Biochemist: The target is a DUF3127 domain-containing protein from Bacteroidota, possibly just one domain of it, and the binder is a nanobody.

Target sequence: MDIAGKIIQILPEVGGQSAKGPWKKQEFIIETQEQFPKKVCLSNWNDKVVLTQAMIGSDVQASINLESREYNGRWYTEIRVWKMESMASGSSSSQQMPPPPTDIPPLSEETDLDDMPF

Starting nanobody: QVQLVESGGGLVQAGGSLRLSCAASGSIGFIYVTGWYRQAPGKQRELVATIDYRGYIDYADSVKGRFTISRDNAKNTVYLQMNSLKPEDTAVYYCRHIALLDDDPEDYWGQGTQVTVSS

The predicted pose of the binder on its target:
């Protein structure tokens, strides 16, 4: 199952040890691009996908597994990501194209002359 | 091996207070629900309180307003503060951790701690 949206927040990573070795879990929030956007919290276990702070603002398509478990009349749902891709080259919605990987931030104004360092 | 260790039980007079603690010994996955249960002599084990990883809390009707469950994430410990204790609260109290490791559930119980409330 797939879900698409913009990463708006990456939550703190938690981790520990288990009988099967170390583990970690990191949640992140995507916002769907609908008339009334929805926020969805996804779980990334053991770095199954790459998550970095620089990805906030990126449009992604995440492949997810949904599972709910019940305890004492309350249902707990995990939305586990197992694959995630940038929404590249879409193209048409005049939105965010995938960032061209070569654009250099204009902090250097361009150029190399400002890069004359020590 | 994972073992849950309860402490803080004992003998107390009616109207008194006790604070139970539950700490995990060993390696455990991500704890998403912790529960306190109790079993009085001749009765079935019953749920007393739960706290989940988001901080959502539930109580049995018989203890609402008197018992408070809480969690200290820095110490990885869950507490049950029991106030205004009554003789009918006399039981062995057990903690239970429901944990998850990716998609593998883990379910752990403590050995229990005795709470005795005298009239």
């Amino acid at each position: 199952m797939d879900i698409a949206g913009k990463i708006i927040q990456i939550l703190p990573e938690v981790g520990g040890q288990s009988a099967k070795g170390p583990w970690k879990k990191q949640e992140f929030i995507i916002e769907t691009q609908e008339q009334f956007p929805k926020k969805v919290c996804l779980s990334n276990w053991n770095d199954k996908v790459v998550l970095t702070q620089a990805m906030i603002g990126s449009d992604v398509q995440a492949s997810i597994n949904l599972e709910s478990r019940e305890y004492n009349g309350r249902w707990y749902t995990e939305i586990r990501v197992w694959k995630m891709e940038s929404m590249a080259s879409g193209s048409s919605s005049s939105q965010q194209m995938p960032p061209p990987p070569t654009d250099i931030p204009p902090l250097s104004e361009e150029t190399d002359l400002d890069d004359m360092p020590f | 091996q994972v073992q849950l260790v309860e402490s803080g039980g004992g003998l107390v007079q009616a109207g008194g207070s006790l604070r139970l603690s539950c700490a995990a010994s060993g390696s455990i996955g991500f704890i998403y629900v912790t529960g306190w249960y109790r079993q009085a002599p001749g009765k079935q084990r019953e749920l007393v309180a739960t706290i989940d990883y988001r901080g959502y809390i539930d109580y049995a009707d018989s203890v609402k307003g008197r018992f408070t469950i809480s969690r200290d994430n820095a110490k990885n410990t869950v507490y049950l503060q029991m106030n205004s204790l009554k003789p009918e609260d006399t039981a062995v109290y057990y903690c239970r951790h429901i944990a998850l490791l990716d998609d593998d559930p883990e379910d752990y119980w403590g050995q229990g701690t005795q709470v005795t409330v005298s009239s």

How does the starting design sit?

Structural biologist: All structures here are computed, as is every verdict on whether binding rises, falls or holds. Numbering runs sequentially along each chain, without an antibody scheme.

The nanobody covers several target strands and their loops. In CDR1, Ile28 hydrogen-bonds through its backbone to target Gln17 and Trp23, while Phe30 rests against target Val14, Trp23 and Lys25. In CDR2, Asp52 hydrogen-bonds to target Tyr76, and Asp58 pairs with target Arg74. CDR3 brings acidic side chains to target Lys20 and Arg80.

Biochemist: What does Asp102Glu, in CDR3, do?

Structural biologist: It scores above the start and becomes the running best. Aspartate lies against target Trp45 and forms a salt bridge with target Arg80. Glutamate keeps the tryptophan contact but pairs with target Lys48, while binder Leu100 loses touch with target Glu78. The extra methylene may let the carboxylate reach a better-placed partner.

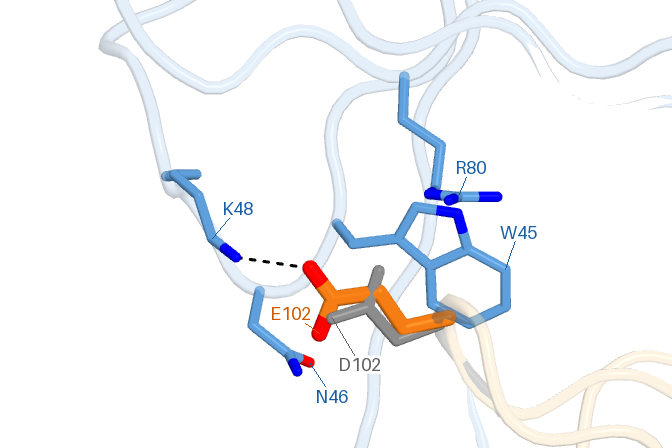
Asp102Glu near target Trp45, Lys48 and Arg80, with the old side chain gray, the new one orange and target residues blue. Here and below, any dashes link polar atoms that lie close in one sampled model; the text goes by what most predictions agree on, which may be fewer bonds.

Biochemist: And Tyr56Arg, in CDR2?

Structural biologist: It scores about level with the running best and is not kept. Tyrosine only grazes target Arg74. Arginine lies against it more fully but brings like charges together, so the two effects may cancel.

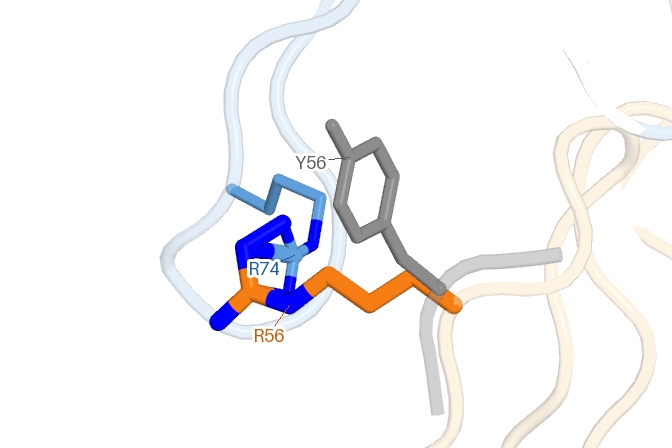
Tyr56Arg beside target Arg74.

Biochemist: How does Gly29Tyr, in CDR1, fare?

Structural biologist: It comes out far behind in the prediction and is dropped. Glycine just brushes target Trp23, and with tyrosine the nanobody cannot be placed reliably. An aromatic ring may not fit here, or the loop may need the backbone angles that glycine allows.

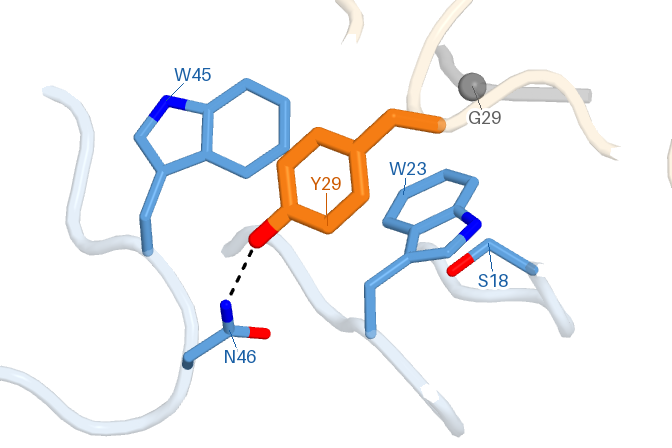
Gly29Tyr with target Ser18, Trp23, Trp45 and Asn46.

Biochemist: Suppose Gly29Tyr comes with Phe30Tyr and, in CDR3, Ile98Val?

Structural biologist: That variant scores far below the running best and is discarded. Phe30 normally meets the target patch around Trp23, and Ile98 meets target Tyr71, but no dependable arrangement emerges to show what replaces those contacts. Gly29Tyr does the same alone, so we learn little about its companions.

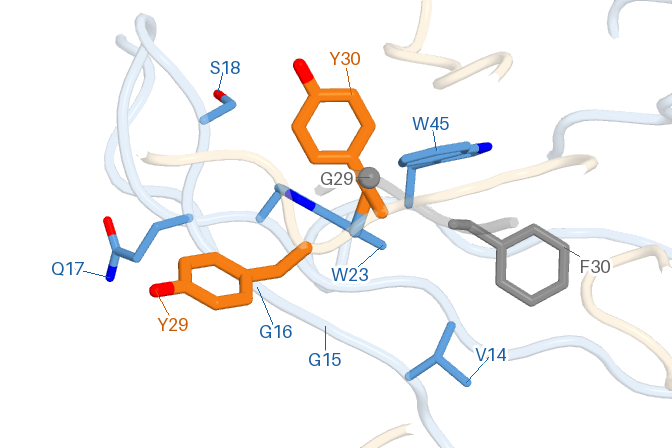
Phe30Tyr and Gly29Tyr near target Val14, Gln17, Ser18 and Trp23.

Biochemist: What about Val33Arg in CDR1, with Ile98Val and Glu102Asp?

Structural biologist: It is predicted to bind much more weakly, so the running best stands. The binding mode becomes uncertain. A long, charged arginine might fit badly where valine touches target Tyr76, but the variant also shortens the side chains facing target Tyr71 and Lys48, and the effects cannot be separated.

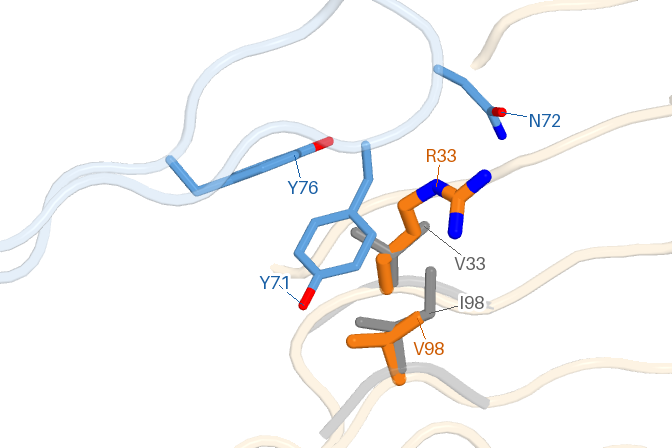
Val33Arg and Ile98Val, laid onto the earlier design's pose, with target Tyr71, Asn72 and Tyr76.

Biochemist: And Gly29Phe with Glu102Asp and Pro105Ile in CDR3?

Structural biologist: It falls far behind in the prediction and is set aside, with no trustworthy placement on the target. It removes the glutamate paired with target Lys48 and the proline against target Arg69. Another aromatic ring at binder position 29 is my main suspect, though phenylalanine is not tested alone.

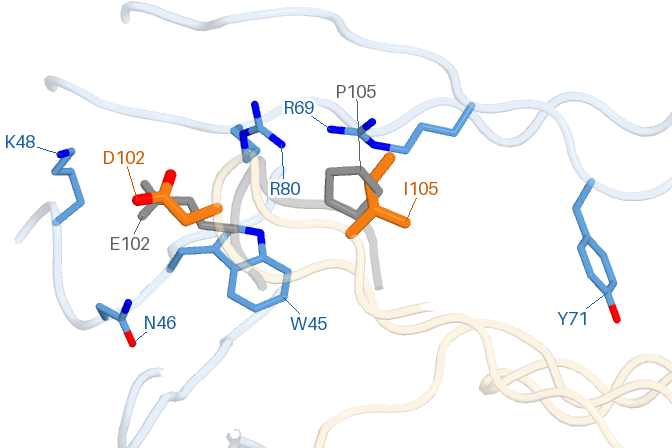
Glu102Asp and Pro105Ile with target Trp45, Lys48, Arg69 and Arg80.

Biochemist: How do Ser27Arg and Tyr32Ser in CDR1 do with Leu100Gln in CDR3?

Structural biologist: Together they score far below the running best and are not retained. There, Ser27 nestles against target Gln17 and Ser18, Tyr32 against target Tyr76, and Leu100 against target Arg69. The variant finds no convincing pose. Crowding by arginine or lost nonpolar surface could contribute, but no single replacement can be blamed.

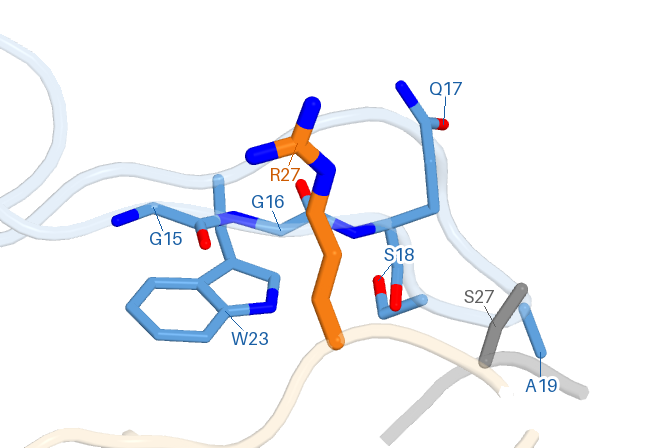
Ser27Arg, laid onto the earlier design's pose, near target Gln17, Ser18 and Trp23.

Biochemist: What happens with Gly29Tyr, Phe30Met and, in CDR2, Thr50Ile?

Structural biologist: Predicted binding is much weaker, and the variant is dropped. Methionine removes the ring beside target Trp23, and isoleucine replaces a threonine that skims target Asn72. The pose is too uncertain to judge either, and Gly29Tyr could account for the whole result.

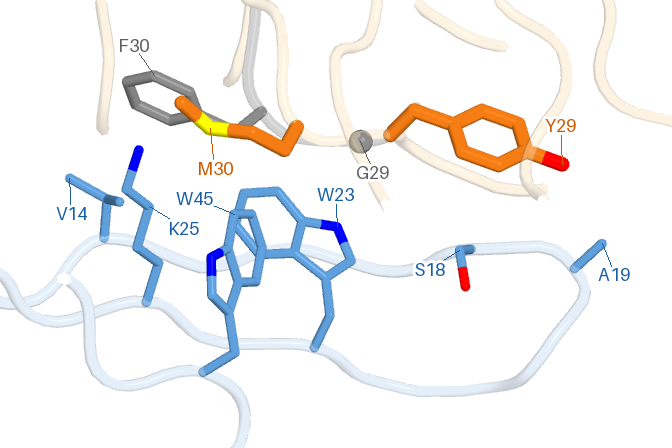
Phe30Met and Gly29Tyr with target Val14, Ser18, Trp23 and Lys25.

Biochemist: What does Leu101Asp, in CDR3, do?

Structural biologist: It comes out ahead in the prediction and joins Glu102 in the running best. Leucine leans on target Ser18 and Trp23. Aspartate gives up the tryptophan contact, but hydrogen-bonds to Ser18 and forms a salt bridge with target Lys20. This loop offers a hydroxyl and a positive charge, which a carboxylate probably uses better than a hydrocarbon can.

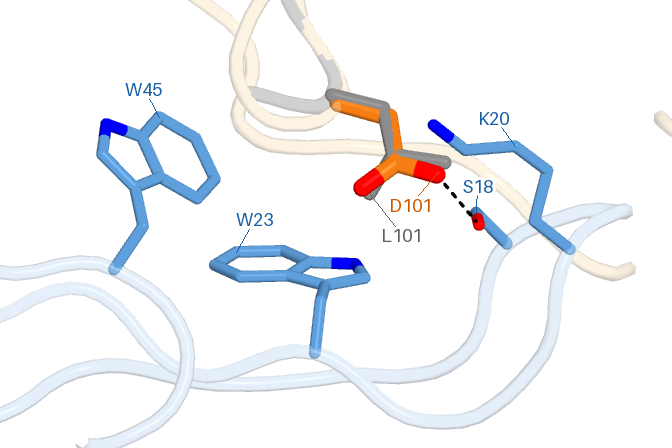
Leu101Asp with target Ser18, Lys20 and Trp23.

Biochemist: And Pro105Tyr?

Structural biologist: It scores below the running best, so proline stays. Both residues lie against target Arg69, and binder Leu100 even gains contact with target Trp45. The contacts do not explain the decline.

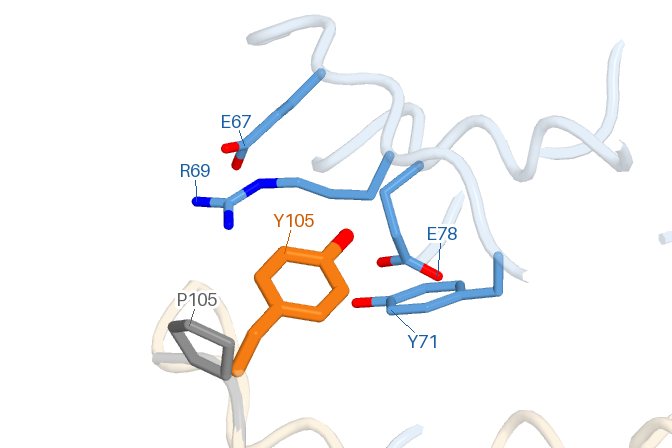
Pro105Tyr near target Glu67, Arg69, Tyr71 and Glu78.

Biochemist: How about Asp52Gly, in CDR2?

Structural biologist: The variant is predicted to bind far more weakly and is rejected. Aspartate both hydrogen-bonds to target Tyr76 and sits against it, whereas glycine hardly reaches it. Distant contacts shift too: binder Ser27 leaves target Gln17, Asp101 loses its salt bridge to target Lys20, and Glu102 leaves target Trp45. New contacts, including binder Arg54 with target Glu27, do not compensate. I infer that Asp52 helps position the whole nanobody.

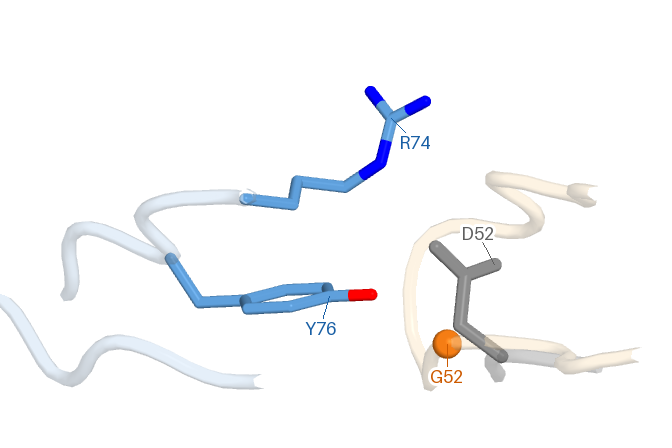
Asp52Gly with target Arg74 and Tyr76.

Biochemist: What does Tyr56Arg do now that Asp101 is present?

Structural biologist: It comes out roughly even in the prediction and is left out. Tyrosine has no consistent target partner here. Arginine reaches target Arg74, and binder Arg54 gains a salt bridge with target Glu27, but repulsion at Arg74 may offset both.

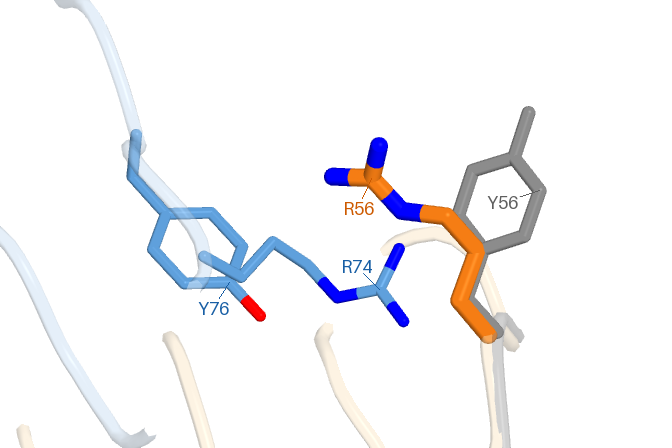
Tyr56Arg near target Arg74 and Tyr76.

Biochemist: And Tyr32Ile, Val33Gln and Pro105Tyr together?

Structural biologist: This variant is predicted to bind more tightly, and all three replacements enter the running best. Ile32 keeps contact with target Tyr76 but forfeits the tyrosine's hydrogen bonds to target Lys25 and Glu78. Where valine simply touches target Tyr71 and Tyr76, Gln33 hydrogen-bonds to the Tyr71 backbone and to target Asn72 and Tyr76. Binder Tyr37 and Thr50 also engage Asn72, and Tyr105 spreads beyond target Arg69 to Glu67 and Tyr71.

The glutamine amide, which can both donate and accept hydrogen bonds, is a plausible source of the gain, but it is not isolated. Since Pro105Tyr scores lower alone, it either depends on its companions or is carried by them.

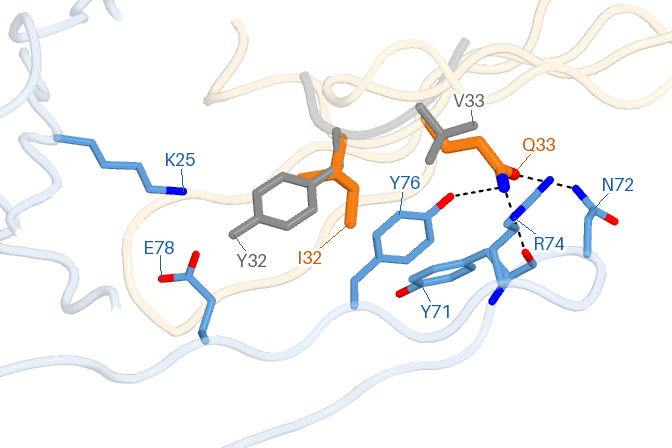
Val33Gln and Tyr32Ile with target Lys25, Tyr71, Asn72, Tyr76 and Glu78.

Biochemist: How does Tyr56Arg fare in this setting?

Structural biologist: Predicted binding is essentially unchanged, and the running best keeps tyrosine. Either side chain lies against target Arg74, arginine at the likely cost of repulsion. Binder Arg54 trades contact with target Tyr76 for the salt bridge to target Glu27, apparently without net benefit.

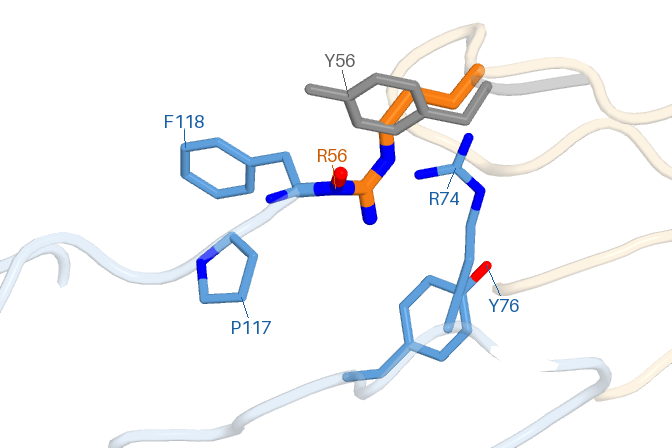
Tyr56Arg with target Arg74, Tyr76, Pro117 and Phe118.

Biochemist: What about Ile32Val with Leu100Asp and Asp103Arg in CDR3?

Structural biologist: It scores far below the running best and is not adopted. Val32 still touches target Tyr76. Leu100 lies against target Trp45 and Glu78; aspartate there gains a salt bridge with target Arg80 but puts its negative charge beside Glu78. Position 103 goes from grazing target Glu67 and Arg80 to grazing target Lys20, and binder Asp101 loses its hold on target Ser18. Unfavorable charges at 100 and 103 may be responsible, though neither is tested alone.

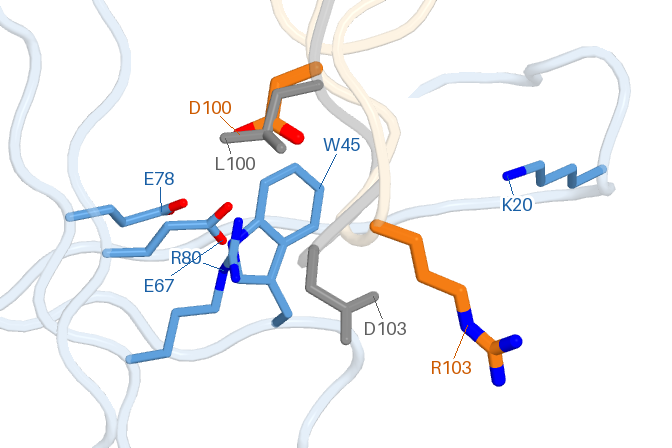
Leu100Asp and Asp103Arg with target Lys20, Trp45, Glu67, Glu78 and Arg80.

Biochemist: And Ile32Leu alone?

Structural biologist: It scores about the same, and isoleucine stays. Leucine makes only glancing contact with target Tyr76, which suggests that a close fit at this position contributes little.

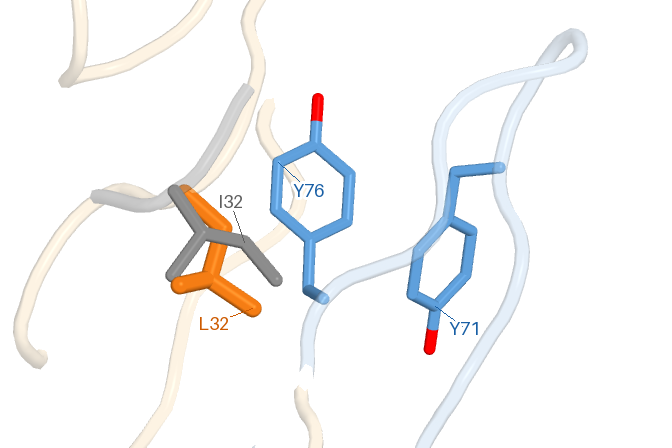
Ile32Leu near target Tyr71 and Tyr76.

Biochemist: What comes of Tyr56Arg, Ile98Val and Leu100Asn?

Structural biologist: The combination comes out ahead in the prediction and becomes the running best. Asn100 keeps leucine's contact with target Trp45 and hydrogen-bonds to target Glu78, as a neutral amide can without charge repulsion. Val98 still meets target Tyr71, though binder Tyr105 no longer does. Arg56 lies against target Arg74, and binder Arg54 again swaps target Tyr76 for Glu27. Binder Asp101 and Asp104 gain contact with target Trp23 and Lys20, respectively. Because Tyr56Arg alone is neutral, Asn100 is an attractive explanation, but Val98 or the combination could matter too.

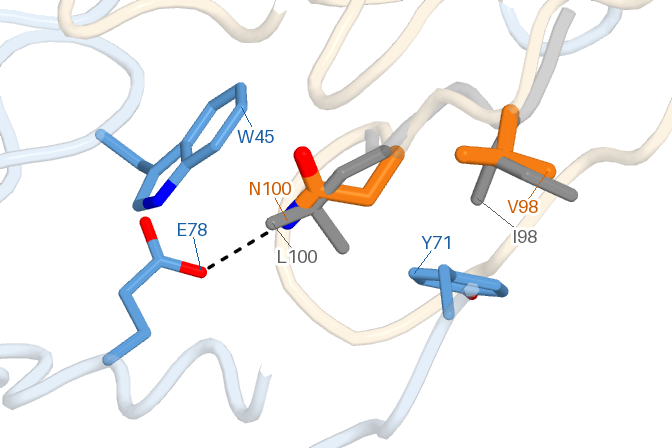
Leu100Asn and Ile98Val with target Trp45, Tyr71 and Glu78.

Biochemist: Which design is best overall?

Structural biologist: That one, carrying Tyr32Ile, Val33Gln, Tyr56Arg, Ile98Val, Leu100Asn, Leu101Asp, Asp102Glu and Pro105Tyr. It is predicted to bind much more tightly than the start, with a confidently modelled interface.

Final nanobody: QVQLVESGGGLVQAGGSLRLSCAASGSIGFIIQTGWYRQAPGKQRELVATIDYRGRIDYADSVKGRFTISRDNAKNTVYLQMNSLKPEDTAVYYCRHVANDEDDYEDYWGQGTQVTVSS

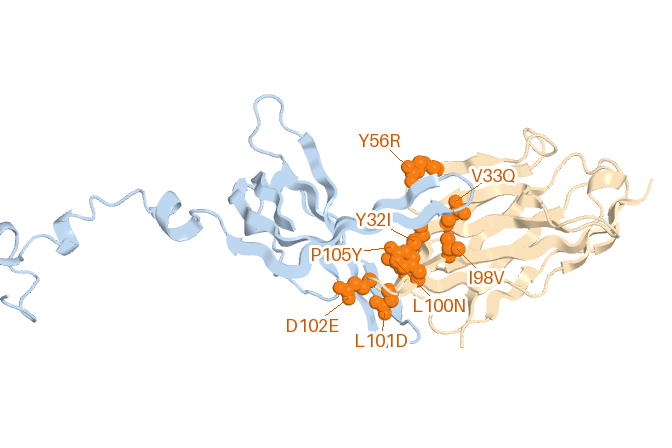
The final complex, with the target pale blue, the binder pale orange and side chains that differ from the start as orange spheres.

Biochemist: So what does this target want from a binder?

Structural biologist: The predictions favor carboxylates at three binder positions, each supported by a single replacement: Asp52 for target Tyr76, Asp101 for target Ser18 and Lys20, and Glu102 for target Lys48 beside Trp45. With evidence only from combinations, they also favor neutral amides: Gln33 for target Tyr71, Asn72 and Tyr76, and Asn100 for target Glu78. The binder's Ile28 backbone bonds, Phe30 ring against target Trp23 and Asp58 salt bridge to target Arg74 persist in the best design, though none is probed alone.

Binder position 32 accepts isoleucine or leucine, position 56 accepts tyrosine or arginine, and Tyr105 appears in an improved design only alongside other replacements. The predictions argue against an aromatic ring in place of Gly29, against removing the Asp52 side chain and, more tentatively, against arginine at 33, an acid at 100 or a positive charge at 103.